Side-chain swaps in a minibinder against FolD

The target is the bifunctional protein FolD from Phocaeicola vulgatus.

Target sequence: MQLIDGKAISELVKQEIAAEVAGIVAKGGKRPHLAAILVGHDGGSETYVAAKVKACEVCGFKSSLIRYEADVTEEELLAKVRELNEDADVDGFIVQLPLPKHISEQKVIETIDYRKDVDGFHPINVGRMSIGLPCYVSATPNGILELLKRYHIETQGKKCVVLGRSNIVGKPMASLMMQKAYPGDATVTVCHSRSKDLVKECQEADIIIAALGQPNFVKAEMVKEGAVVIDVGTTRVPDATKKSGFKLTGDVKFDEVAPKCSYITPVPGGVGPMTIVSLMKNTLLAGKKAIYK

Starting binder sequence: GTKTIRVEFDLDIYGVIDKILDQVDALPPGSILLVIADDLDMIFKLVVKEIAELGKYVVKPFKRNGVNVIRLRRKSKSDN

Every structure here, and every gain, loss or lack of change, is a computed estimate rather than a measurement.

The first variant combines Asp12→Lys and Asp22→Glu in the binder, and ranks far lower than the starting design. Asp12, in a loop, originally rests against the target's Leu248 and Pro268, while Asp22, in the first helix, forms a salt bridge with the target's Lys243. One swap reverses a charge and the other lengthens an acid. The variant cannot be placed reliably on FolD, and neither swap can be blamed alone.

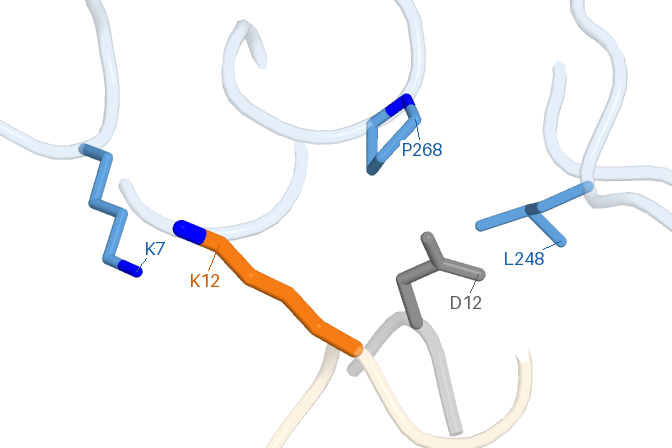
Asp12→Lys, overlaid on the earlier design's pose near target Lys7, Leu248 and Pro268, with the old side chain gray, the new one orange and target residues blue. Each close-up shows one of several predicted models, with close polar atoms joined by dashes; only those that persist from model to model count as bonds in the text.

Pairing Leu11→Tyr with Tyr14→Ile gives a much poorer predicted binder than the start. The binder's loop residue Leu11 lies against target Thr47, Tyr48, Gly272 and Pro273. Its Tyr14, on the first helix, hydrogen-bonds to target Arg236 and also touches Ser244 and Phe246. Isoleucine offers neither the ring nor the hydroxyl, which may matter, but no dependable binding geometry emerges to show the new contacts.

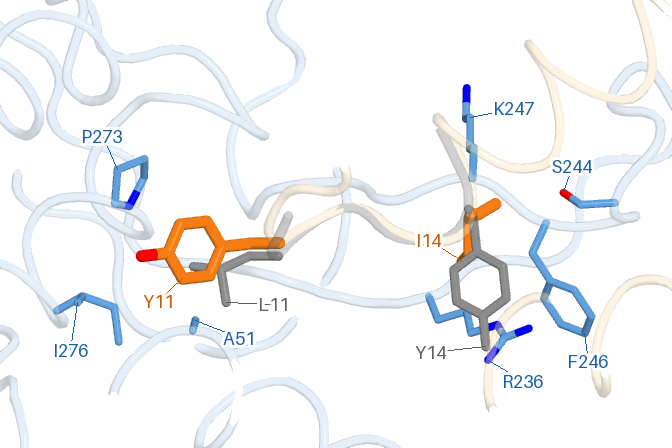
Leu11→Tyr and Tyr14→Ile, with target residues including Arg236, Phe246, Pro273 and Ile276.

With Asp22→Tyr and Asp25→Trp, the design comes out far behind in the prediction. Both aspartates sit on the binder's first helix and pair with the positive charge of target Lys243. Neutral aromatic rings cannot make those salt bridges, a plausible cause of the drop, though where this variant would sit is uncertain.

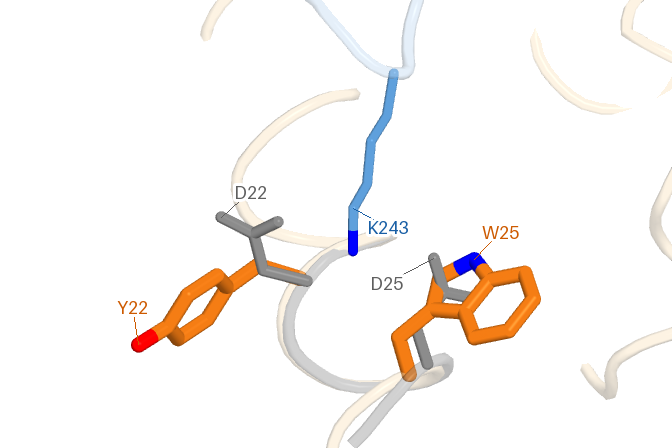
Asp22→Tyr and Asp25→Trp, overlaid on the earlier design's pose beside target Lys243.

The variant carrying Tyr14→Thr and Asp25→Gln ranks far worse than the start. Threonine is probably too short to reach target Arg236 as tyrosine does, and glutamine lacks the charge for a salt bridge to target Lys243. The predicted arrangement is too doubtful to confirm either explanation.

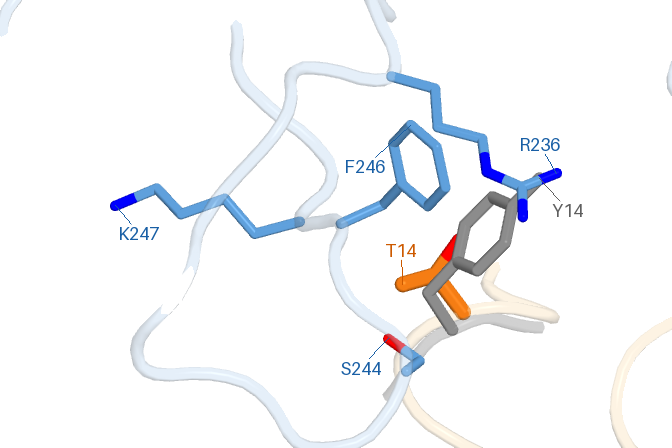
Tyr14→Thr, with target Arg236, Ser244, Phe246 and Lys247.

On its own, Leu11→Tyr ranks lower than the starting design. Tyrosine keeps the contacts with target Tyr48, Gly272 and Pro273 but gives up Thr47, and the binder's Met42 loses touch with target Leu38. This suggests that the site accommodates a branched aliphatic side chain more easily than a long, rigid aromatic one.

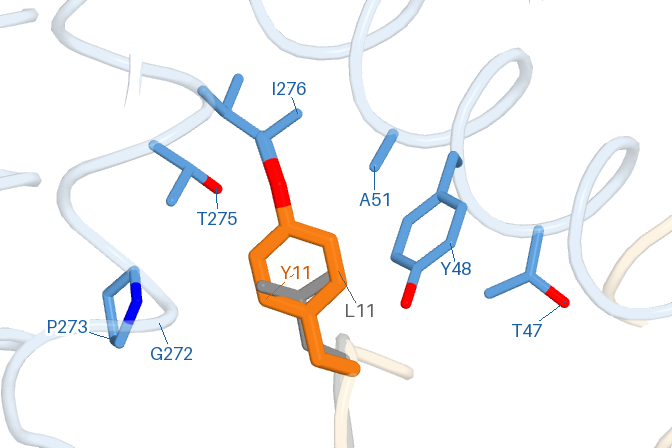
Leu11→Tyr, with target residues including Thr47, Tyr48, Gly272 and Pro273.

Combining Asp12→Trp with Ile43→Val yields a better predicted binder, which becomes the best design so far. Tryptophan retains target Leu248 and Pro268 and also reaches Arg236, Phe246 and Lys247. In the second helix, the smaller valine keeps target Ala50 but leaves Thr47. Elsewhere, binder Leu11 picks up target Ile276, while binder Asp10 loses its salt bridge to target Lys7. The broad indole ring covering nonpolar surface is a tempting explanation, but the two swaps are not tested separately.

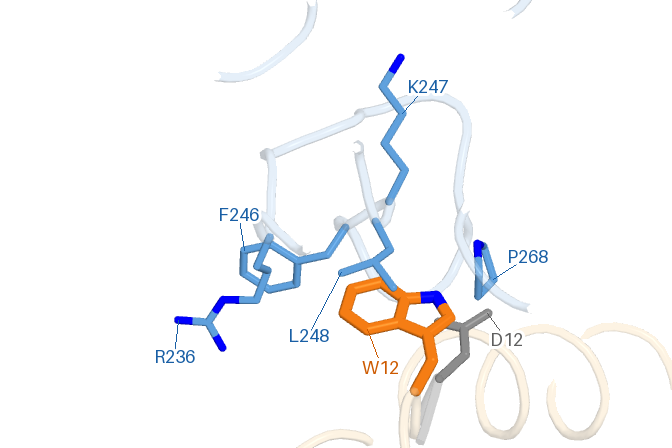
Asp12→Trp, with target Arg236, Phe246, Lys247, Leu248 and Pro268.

Added to that design, Ser31→Asp and Asp38→Asn come out ahead in the prediction, and both are carried forward. Both lie in binder loops. Position 31 has no lasting contact with FolD before or after, and Asp38 only grazes target Lys54, while Asn38 has no regular partner on the target. The contacts do not explain this gain.

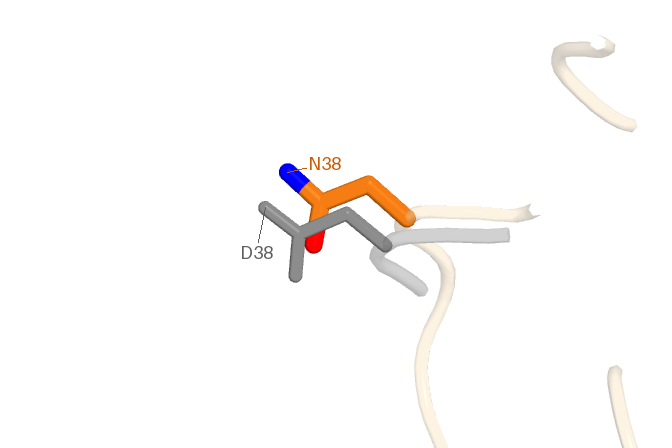
Asp38→Asn, with no target residue near enough to draw.

The swap Leu40→Asn ranks far lower than the best design so far. This loop leucine leans on Ala50 and Val53 in a target helix, whereas asparagine touches only Ala50. A contact gained between binder Asp18 and target Lys242 does not make up the difference. A small polar amide probably covers this hydrophobic patch poorly.

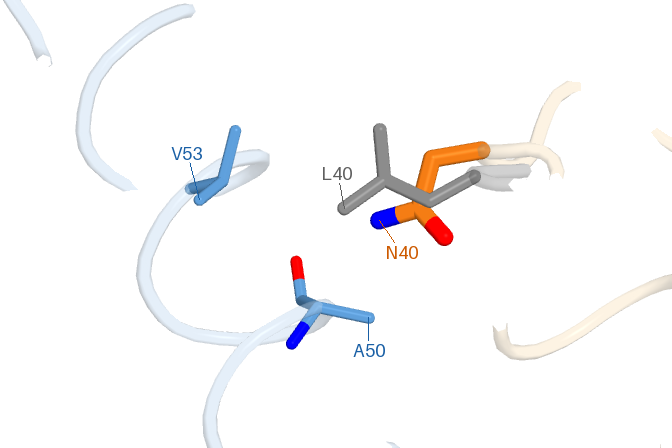
Leu40→Asn, with target Ala50 and Val53.

Next door in the same loop, Asp39→Glu ranks higher and joins the best design so far. Aspartate already forms a salt bridge with target Lys54. Glutamate preserves it and also lies against the lysine, so the extra methylene seems to give a more comfortable reach. Farther off, binder Tyr14 gains a backbone hydrogen bond to target Ser244, and binder Asp22 packs less closely against target Lys243 while keeping its salt bridge.

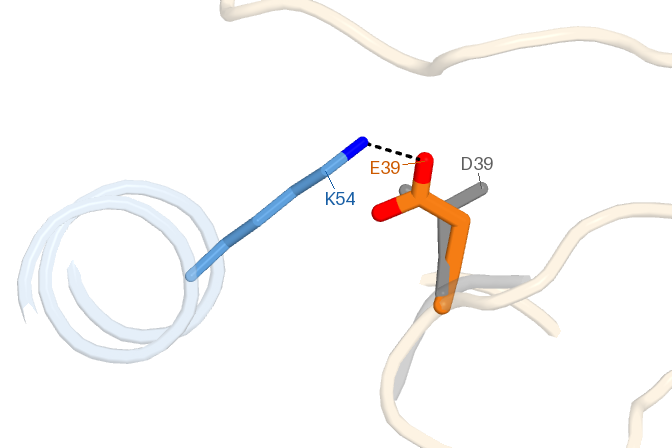
Asp39→Glu, with target Lys54.

Glu39→Gln makes a poorer predicted binder, so glutamate stays. Glutamine is nearly the same size but neutral. It loses both the salt bridge and the packing with target Lys54, and merely brushes target Ala50. Taken together, the three residues seen here suggest that length helps only when it carries a negative charge.

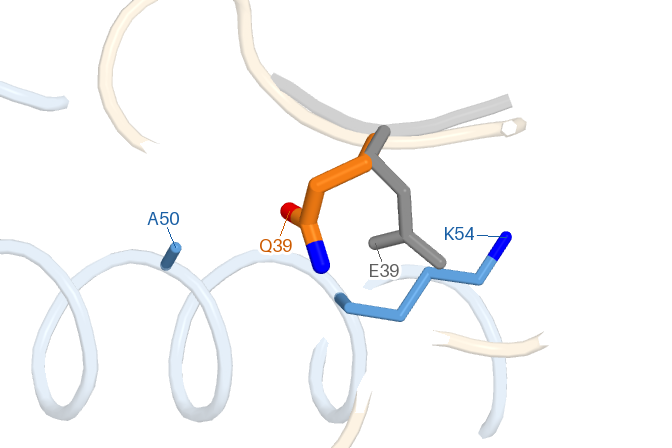
Glu39→Gln, with target Ala50 and Lys54.

With Leu40→His, the variant ranks about level with the best design so far, and leucine is retained. Like leucine, histidine touches both Ala50 and Val53 on the target. Meanwhile, binder Val43 gains target Thr47 and binder Leu11 loses target Ala51. Since histidine is fairly polar, spanning the patch may matter more at position 40 than being strictly hydrophobic.

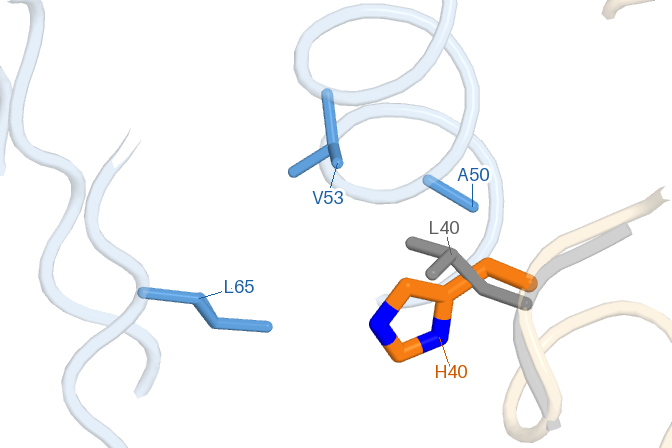
Leu40→His, with target Ala50, Val53 and Leu65.

In the first helix, Leu21→Phe comes out behind in the prediction. Either side chain rests against target Lys243, but with phenylalanine, binder Tyr14 loses its backbone hydrogen bond to target Ser244 and binder Leu11 parts from target Ala51. The bulkier ring may shift how the whole binder sits.

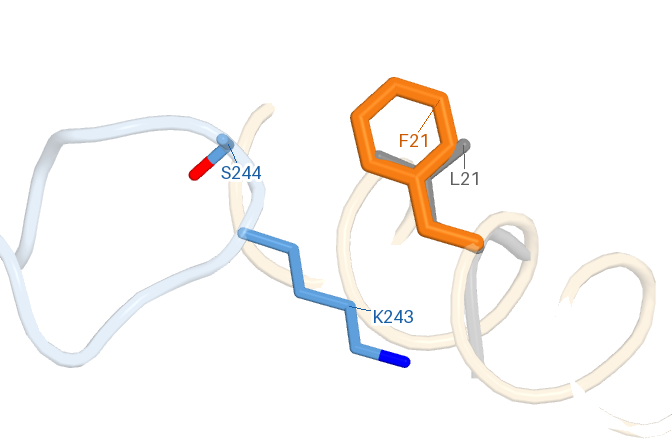
Leu21→Phe, with target Lys243 and Ser244.

Together, Asp18→Leu and Asp22→Glu rank far worse than the best design so far. Asp18, in the binder's first helix, hydrogen-bonds to the backbone of target Lys243 and Ser244 and to the serine's side chain. A leucine side chain can do none of this. Glutamate keeps the charge that pairs with target Lys243, yet it also appears in the first variant and cannot be assumed harmless. With no trustworthy placement of the binder, the cause stays unresolved.

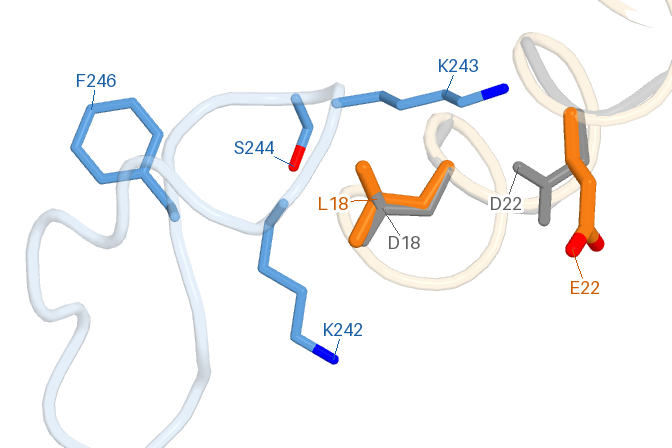
Asp18→Leu and Asp22→Glu, overlaid on the earlier design's pose near target Lys242, Lys243, Ser244 and Phe246.

The variant with Asp25→His and Leu40→Ala is a much poorer predicted binder. Histidine still touches target Lys243 but makes no salt bridge, while alanine loses target Val53 and scarcely reaches Ala50. Binder Trp12 also loses target Pro268, although binder Asp18 gains target Lys242. The missing charge pair, the uncovered patch or both could account for the decline.

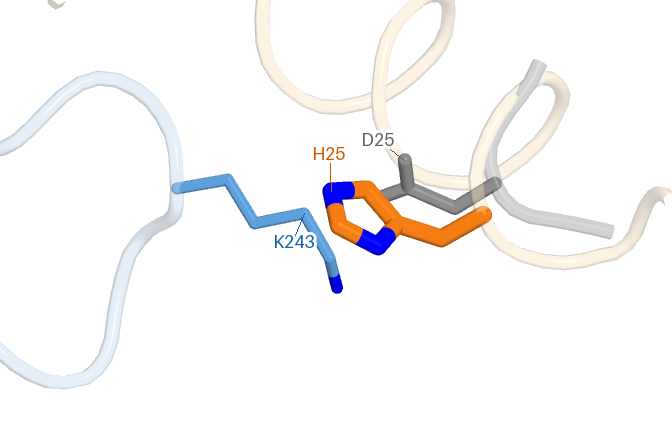
Asp25→His, with target Lys243.

The best design overall carries Asp12→Trp, Ser31→Asp, Asp38→Asn, Asp39→Glu and Ile43→Val. It ranks far higher than the start, and its interface is predicted with confidence.

Final binder sequence: GTKTIRVEFDLWIYGVIDKILDQVDALPPGDILLVIANELDMVFKLVVKEIAELGKYVVKPFKRNGVNVIRLRRKSKSDN

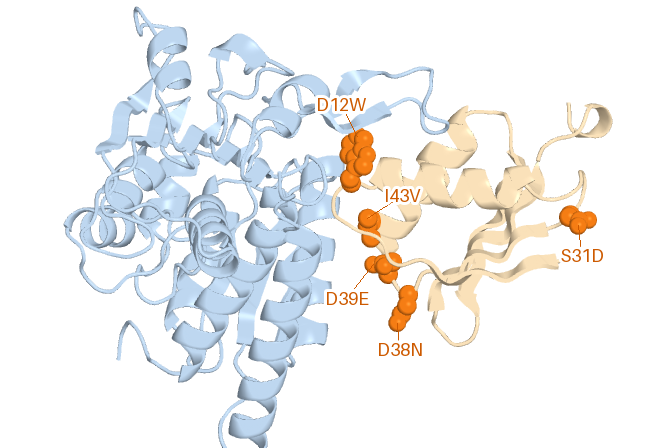
The whole final complex, with the target pale blue, the binder pale orange and side chains that differ from the start as orange spheres.

The predictions favor a binder that meets FolD's Lys54 and Lys243 with acids. The clearest case is binder position 39, where glutamate suits target Lys54 better than aspartate or glutamine does. Along the binder's first helix, Asp22 and Asp25 pair with target Lys243, Asp18 hydrogen-bonds to the same target loop, and Tyr14 engages target Arg236. These four look worth keeping, though each is changed only in double swaps.

For packing, the predictions favor leucine over the aromatic replacements tried at binder positions 11 and 21, and a residue at 40 that spans target Ala50 and Val53, as leucine and histidine do. Binder Met42, never varied, lies against the same target helix and the nearby strands. A broad Trp12 near target Phe246 and Leu248 is favored in company with Val43, and the binder's Asp31 and Asn38 are favored as a pair for reasons the contacts leave open. The changes to avoid are removing the acids that face Lys54 and the Lys243 loop, adding bulk at 11 or 21, and shrinking the side chain at 40.